The target is a transcriptional repressor from a Clostridiales bacterium.

Target sequence: MAKKLNNTENRKIILEIFQNSNKPLIVEEIVKIMFEKTGKKMILSTIYRNLKNMEDVGILKKTFNEDGSYMYILKGENSCKAEIECEKCHKTVEIQEDTLKEAEKTLEKLGFSLSENIHLKGECKNCKES

Starting nanobody, numbered sequentially along the chain: QVQLQESGGGLVQAGGSLRLSCAASERTLDDYIIGWFRQAPGREREFLAQIDFSSGLTYYAESVKDRTTISRDNAKNTVYLEMNNLNADDTGIYFCAARWVYSGDGVKGYEYWGQGTQVTVSS

Backbone model:
Amino acid sequence: MAKKLNNTENRKIILEIFQNSNKPLIVEEIVKIMFEKTGKKMILSTIYRNLKNMEDVGILKKTFNEDGSYMYILKGENSCKAEIECEKCHKTVEIQEDTLKEAEKTLEKLGFSLSENIHLKGECKNCKES
Amino acid sequence: QVQLQESGGGLVQAGGSLRLSCAASERTLDDYIIGWFRQAPGREREFLAQIDFSSGLTYYAESVKDRTTISRDNAKNTVYLEMNNLNADDTGIYFCAARWVYSGDGVKGYEYWGQGTQVTVSS
């Protein structure tokens, strides 16, 4: 008897819950919303396993609620802030994380990870060749 | 089945600092959140800080967060509490405690407790 949703289906529903939420959610809220959507009670160990898997692959992040329990939220689109500053005129431009993707791969092979806040220095086009 | 042992208590001068240790001897703390509490004479036990032993995620009580640091050493299976700028109100018995990472009760869900270590702040 198929009373349980499969893992792929559970993951899709959980992801939809977070995509429709503007705030962090505690596990009890996730359970409640899943029951409202599916009409079926979910086993807590299955929910925790899916949340852990989604955190491990970088879809969710966890933090502590005000009562010390966990909350989960979608990991932000721009979790890494990077800037480049011109050394001559000091103009500063924000860089999206995707621009540094290939550099991250190279640095990972060397055993390094980029920091979440990256400040680069260089020379802008206007200051170049004076 | 988590056995916890606090150490590092004693007499401290006002304005000084404390550094307490909480070690587990029988079981890795990987699936546990470790918290520190204190109890002043005649008062309720007060939550200070907690750390997810595996991830290092921390949470602090608002009243002490500006002068308190919780940390852990995975290799030694030990959690530390540092608190600076001590005063007489910091006198009490300090306890470490453990709760399972999936406990839904937050700071009220601590199941395993150490015996406590006395900290006394002198003026």
């Amino acid at each position: 008897m198929a009373k349980k949703l499969n893992n792929t289906e559970n993951r899709k529903i959980i992801l939809e819950i977070f995509q429709n939420s503007n705030k962090p959610l505690i596990v009890e809220e996730i359970v409640k919303i899943m029951f409202e959507k599916t009409g079926k009670k979910m086993i807590l160990s299955t929910i925790y396993r899916n949340l852990k898997n989604m955190e491990d692959v970088g879809i969710l992040k966890k933090t502590f609620n005000e009562d010390g329990s966990y909350m989960y939220i979608l990991k932000g689109e721009n979790s890494c802030k990077a800037e480049i500053e011109c050394e001559k005129c000091h103009k500063t431009v924000e860089i999206q994380e995707d621009t540094l993707k290939e550099a991250e791969k190279t640095l990972e092979k060397l055993g390094f990870s980029l920091s979440e806040n990256i400040h680069l220095k260089g020379e802008c086009k206007n200051c170049k060749e004076s | 089945q988590v056995q916890l042992q606090e150490s590092g208590g004693g007499l401290v001068q006002a304005g000084g600092s404390l550094r307490l240790s909480c070690a587990a001897s029988e079981r890795t703390l990987d699936d546990y959140i470790i918290g520190w509490f204190r109890q002043a004479p005649g008062r309720e036990r007060e939550f200070l800080a907690q750390i997810d032993f595996s991830s290092g995620l921390t949470y602090y009580a608002e009243s002490v967060k500006d002068r308190t640091t919780i940390s852990r050493d995975n290799a030694k299976n030990t959690v530390y509490l540092e608190m600076n700028n001590l005063n007489a109100d910091d006198t009490g018995i300090y306890f470490c405690a453990a709760r399972w990472v999936y406990s839904g009760d937050g700071v009220k869900g601590y199941e395993y407790w150490g015996q406590g270590t006395q900290v006394t702040v002198s003026s």

Every structure and binding outcome described here comes from computation, and none from experiment.

Problem: Nanobody residue G106, in CDR3, only brushes the target's D67, G68 and S69. What does G106->R do?

Solution: Predicted binding is weaker, so the starting design remains the template, the best design so far. The variant cannot be placed reliably on the target. Perhaps a spot that fits glycine has no room for arginine.

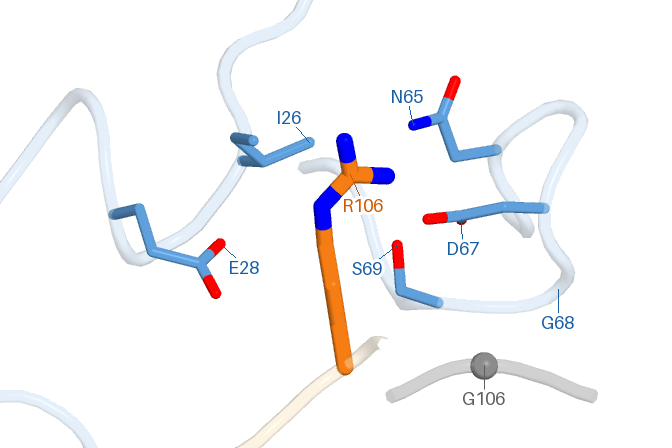
G106->R on the earlier pose near target I26, E28, N65 and D67 to S69, with the old side chain gray, the new orange and the target blue. Dashes in these pictures mark polar contacts in a single prediction; a bond that most other predictions lack is treated as absent in the text.

Problem: Y59, in CDR2, rests against target F64, E66 and G68 and hydrogen-bonds to the E66 backbone. How does Y59->W fare?

Solution: Predicted affinity is about the same, and the template stays. Tryptophan loses the hydrogen bond but adds target D67, while binder D52, L57 and V101 settle against target Y70. The extra packing may offset the lost bond.

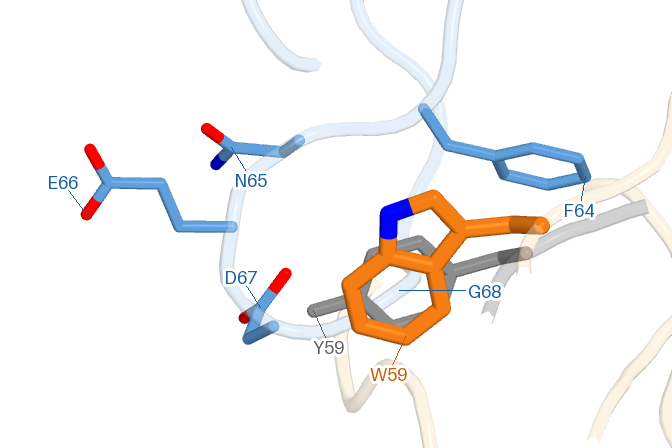
Y59->W beside target residues F64 to G68.

Problem: R99, in CDR3, hydrogen-bonds to the backbone of target G68. What follows from R99->I?

Solution: Predicted binding hardly changes, and the template keeps arginine. Isoleucine makes no lasting contact, though binder L57 now meets target Y70 and binder V107 leans on target D67. The arginine's bond seems dispensable.

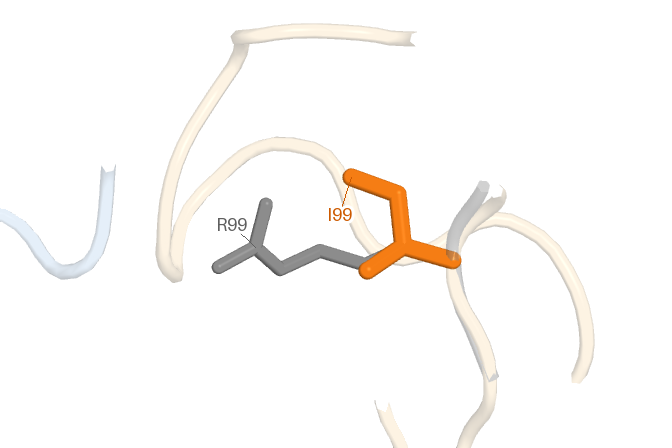
R99->I, with the old binder laid onto the new pose.

Problem: Binder Y59 lies along target F64, E66 and G68, bonded to the E66 backbone. What happens with Y59->Q?

Solution: Predicted affinity increases, and this design becomes the template. Glutamine still touches target F64 but bonds to the backbone of N65, and binder L57 gains contact with target Y70. A slim, flexible amide may suit this strand's backbone better than an aromatic ring does.

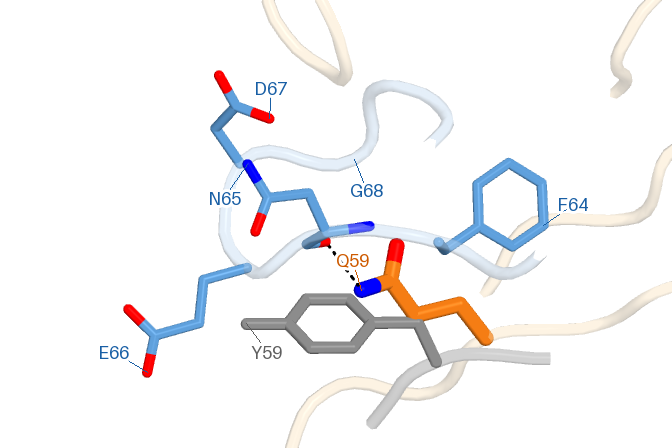
Y59->Q with target F64, N65, E66, D67 and G68.

Problem: In the template, CDR3 residue Y102 sits against target Y48 and R49. How does Y102->E compare?

Solution: It is a better predicted binder, and the mutation is carried forward. Glutamate lies against the target's helical S45 and Y48, while binder L57 loses target Y70. An acidic side chain may suit the surroundings of target R49, although no salt bridge appears.

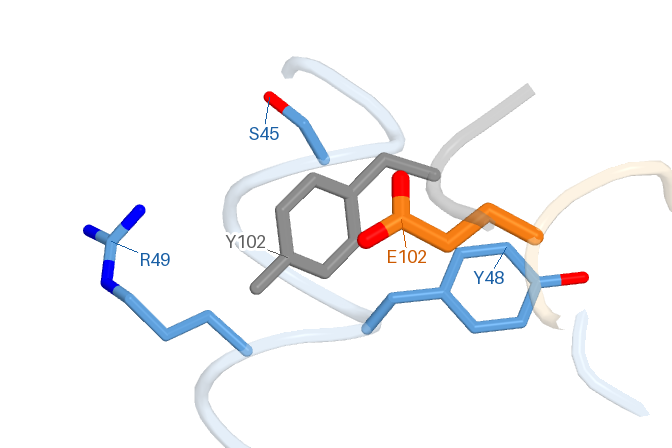
Y102->E near target S45, Y48 and R49.

Problem: L57, in CDR2, covers the target strand at K62, T63 and F64. What is the effect of L57->Y?

Solution: Predicted binding is far weaker, so leucine stays. The binder shifts, with tyrosine hydrogen-bonding to target E55 and touching K62 and Y70, and binder E102 gaining a backbone hydrogen bond to target Y48. These additions apparently cannot replace leucine's fit over target T63 and F64.

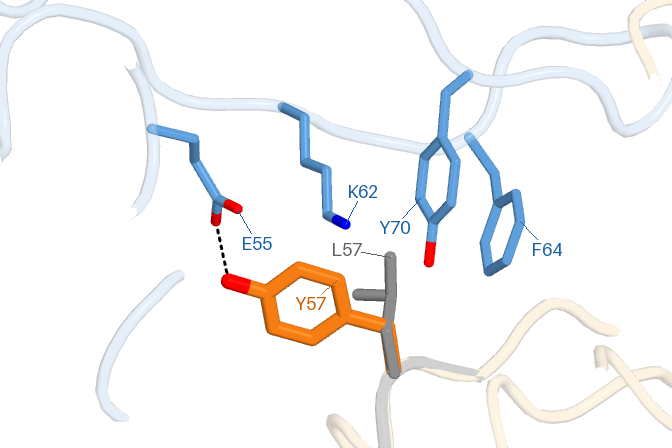
L57->Y on the new pose, with target E55, K62, F64 and Y70.

Problem: G104, in CDR3, grazes target Y48 and S69. What comes of G104->L?

Solution: The variant is level with the template by the score and is not adopted. Leucine reaches target V27, E28, L44 and Y48, and the contacts do not explain why this brings no gain.

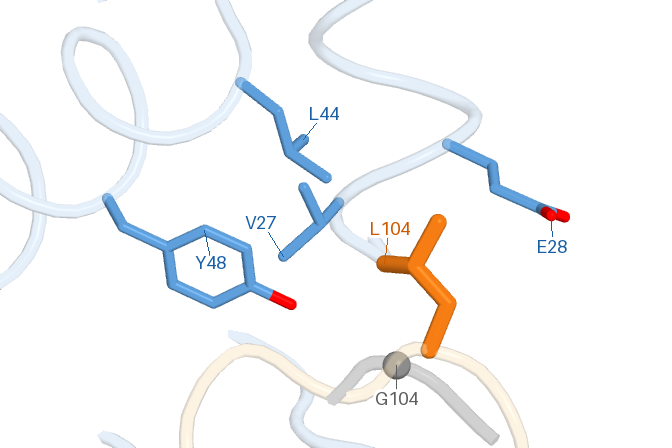
G104->L among target V27, E28, L44 and Y48.

Problem: Binder L57 touches target K62, T63 and F64, while binder E102 touches target S45 and Y48. What does L57->M + E102->T do?

Solution: Predicted affinity decreases sharply, and neither mutation is kept. Methionine retains leucine's partners and adds target Y70, which binder D52 and V101 also press against. Threonine keeps only target Y48. Losing leucine's branched shape or glutamate's reach and charge could be responsible, but this trial cannot separate them.

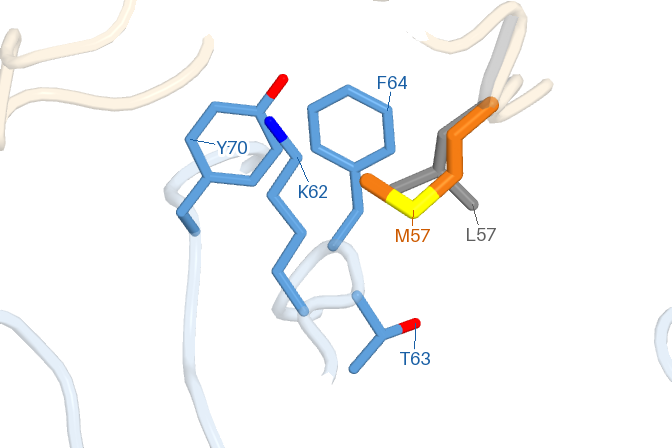
L57->M on the new pose, with target K62, T63, F64 and Y70.

Problem: Binder Q59 contacts target F64 and the N65 backbone, and binder E102 meets target S45 and Y48. How does Q59->Y + E102->G turn out?

Solution: This is a much poorer predicted binder, and the template stands. Tyrosine resumes its original contacts, glycine scarcely reaches target L44 and Y48, and binder W100 picks up target S45. Undoing the earlier gain at 59 and removing the side chain at 102 may both contribute.

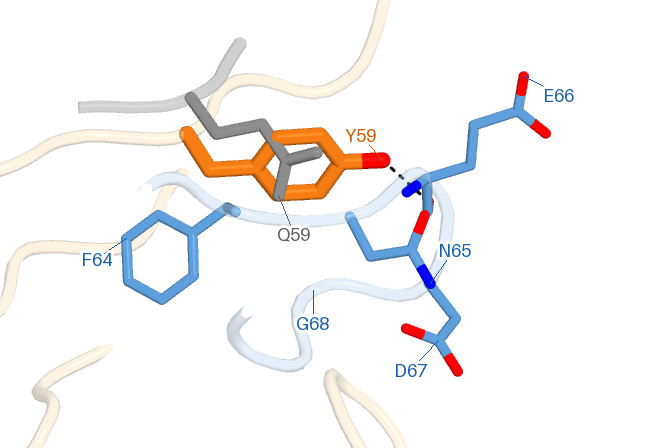
Q59->Y alongside target F64 to G68.

Problem: The backbone of V107, in CDR3, hydrogen-bonds to the backbone of target D67. What happens with V107->H?

Solution: Predicted affinity holds about steady, and valine stays. Histidine preserves the bond and adds packing against target D67 and G68. A bond between backbones probably depends little on the side chain.

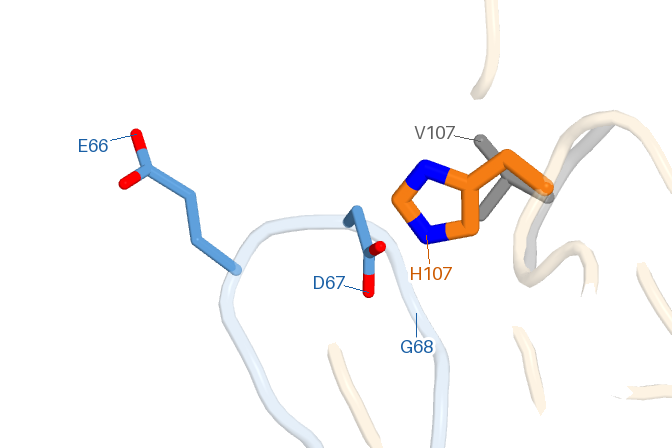
V107->H next to target E66, D67 and G68.

Problem: Binder E102 rests on target S45 and Y48. How does E102->P fare?

Solution: The variant is inferior by the score and is set aside. Proline touches target L44 and Y48 as the binder repositions. Binder D31 gains packing and a hydrogen bond with target Y48, plus a salt bridge to target K52. Proline's rigidity, or the loss of glutamate, may outweigh these additions.

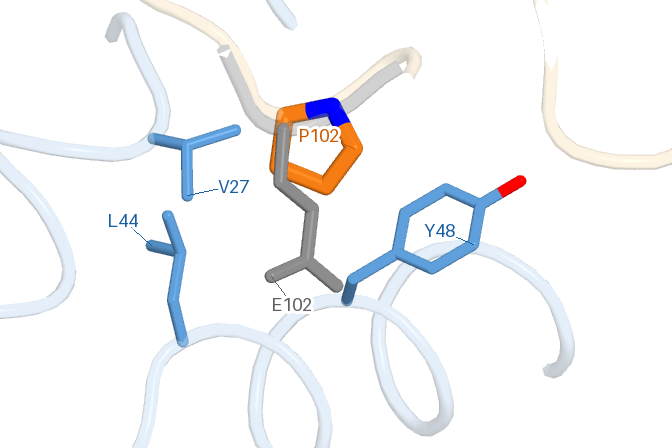
E102->P on the new pose, with target V27, L44 and Y48.

Problem: Q50, in CDR2, touches target F64 and hydrogen-bonds to the G68 backbone. What follows from Q50->Y?

Solution: Predicted binding is much weaker, so glutamine is retained. No dependable arrangement of the complex emerges. The ring is plausibly too bulky here and unable to reproduce the amide's bond.

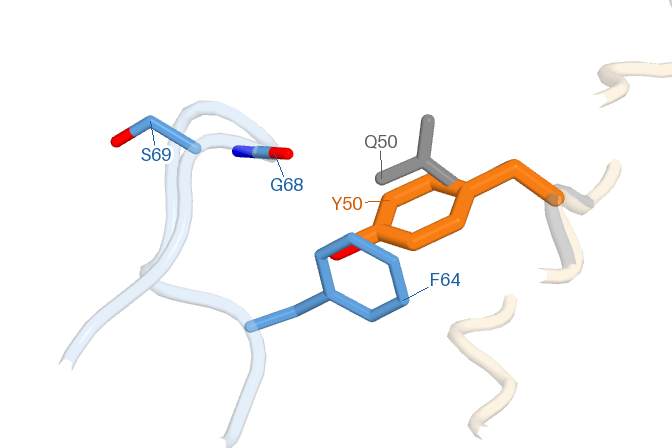
Q50->Y on the earlier pose, with target F64, G68 and S69.

Problem: Binder L57 lies across target K62, T63 and F64. What does L57->E do?

Solution: Predicted affinity decreases greatly, leaving the template unchanged. The variant's placement is uncertain, so no new contacts can be trusted. Although target K62 is positive, this position seems to need leucine's nonpolar fit more than an opposite charge.

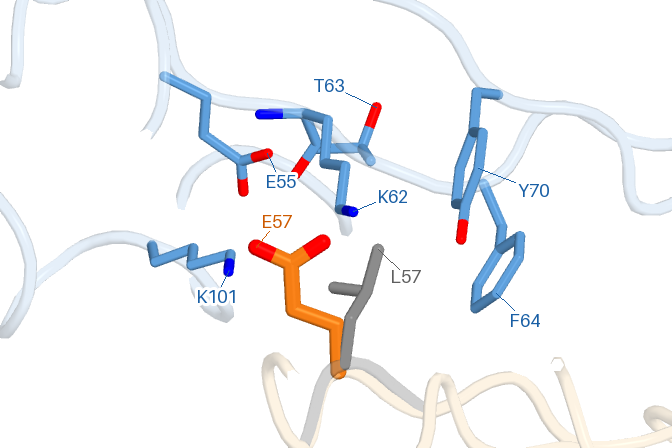
L57->E on the earlier pose, with target E55, K62, T63, F64, Y70 and K101.

Problem: Neither S54 in CDR2 nor S103 in CDR3 touches the target consistently. How does S54->D + S103->N compare?

Solution: Predicted binding is stronger, and both mutations enter the template. Aspartate forms a salt bridge with target K52, despite lying near the negative target D56, while asparagine finds no regular partner. The bridge is a plausible reason, but neither mutation is tested alone, so the credit remains unassigned.

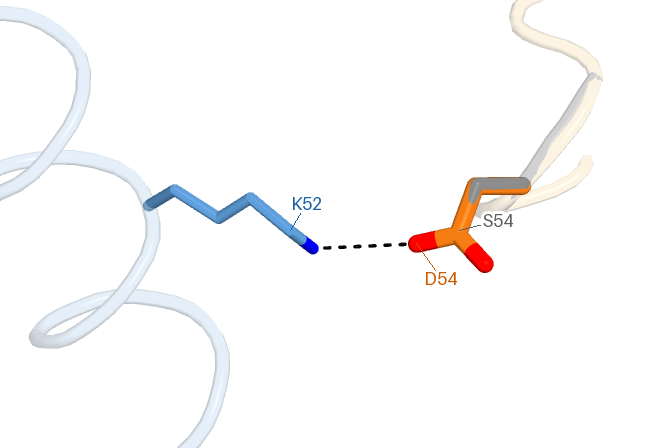
S54->D on the new pose, with target K52.

Problem: In this template, binder L57 still contacts target K62, T63 and F64. What is the effect of L57->E here?

Solution: The variant is far inferior by the score and is dropped. Again it has no reliable placement, which supports the idea that this spot tolerates a buried carboxylate poorly.

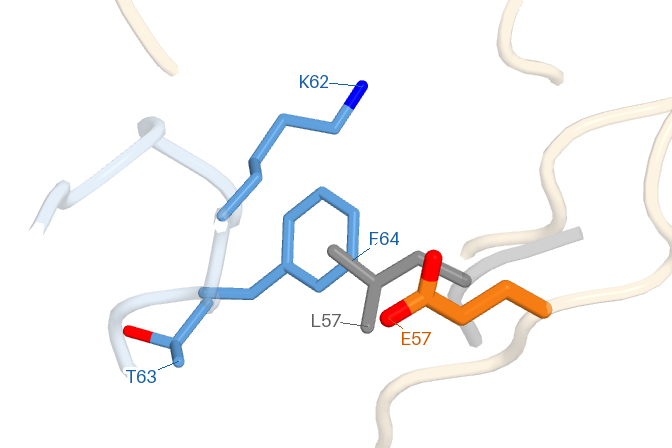
L57->E beside target K62, T63 and F64.

Problem: T58, in CDR2, makes only glancing contact with target F64. What comes of T58->F?

Solution: It is a comparable predicted binder, and threonine stays. The binder moves, yet phenylalanine also just skims target F64, suggesting that this side chain contributes little to the interface.

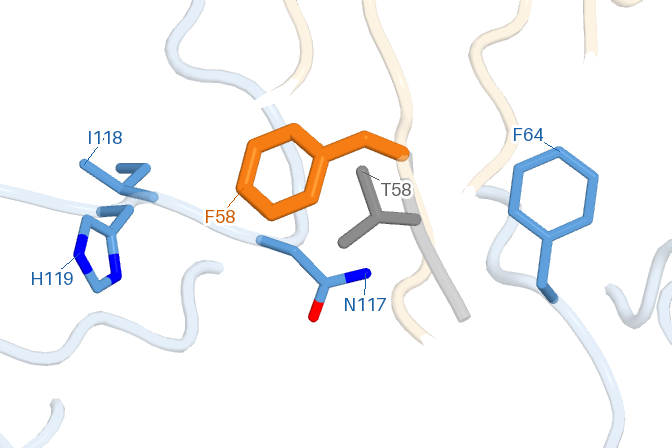
T58->F with target F64, N117, I118 and H119.

Problem: I33, in CDR1, nestles against target F64 and Y70. What happens with I33->V?

Solution: Predicted affinity is essentially unchanged, and the template keeps isoleucine. The shorter valine loses target Y70 but holds F64, which may be all this position needs.

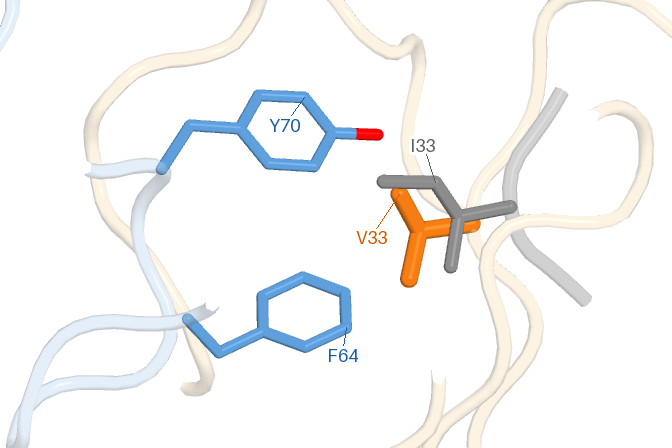
I33->V near target F64 and Y70.

The best design overall carries Y59->Q + Y102->E + S54->D + S103->N. It is a far better predicted binder than the starting nanobody, and its interface is modelled with confidence.

Final sequence: QVQLQESGGGLVQAGGSLRLSCAASERTLDDYIIGWFRQAPGREREFLAQIDFDSGLTQYAESVKDRTTISRDNAKNTVYLEMNNLNADDTGIYFCAARWVENGDGVKGYEYWGQGTQVTVSS

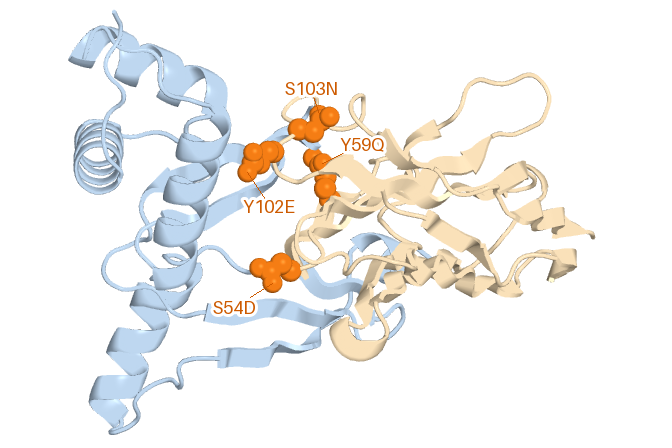
The final complex, with the target pale blue, the binder pale orange and the side chains that differ from the start as orange spheres.

The predictions favor a binder that covers the target's strands around K62, F64 and Y70 with modestly sized side chains. On the nanobody, that means leucine at 57, isoleucine or valine at 33, and glutamines at 50 and 59, which touch target F64 while bonding to the target backbone. Binder D52 pairs with target K62 and hydrogen-bonds to target Y70, and binder V101 also meets that tyrosine, though neither position is varied. Binder 107 supplies a backbone bond with either valine or histidine.

Toward the target's helix, the predictions favor acidic residues: glutamate at 102 against target S45 and Y48, and, less certainly, aspartate at 54 opposite target K52. They disfavor tyrosine at binder 50 or 57, glutamate at 57, proline at 102 and arginine at 106. Added bulk at binder 58, 59, 104 or 107 brings no predicted gain, so the fit of a side chain appears to matter more than how much of the target it touches.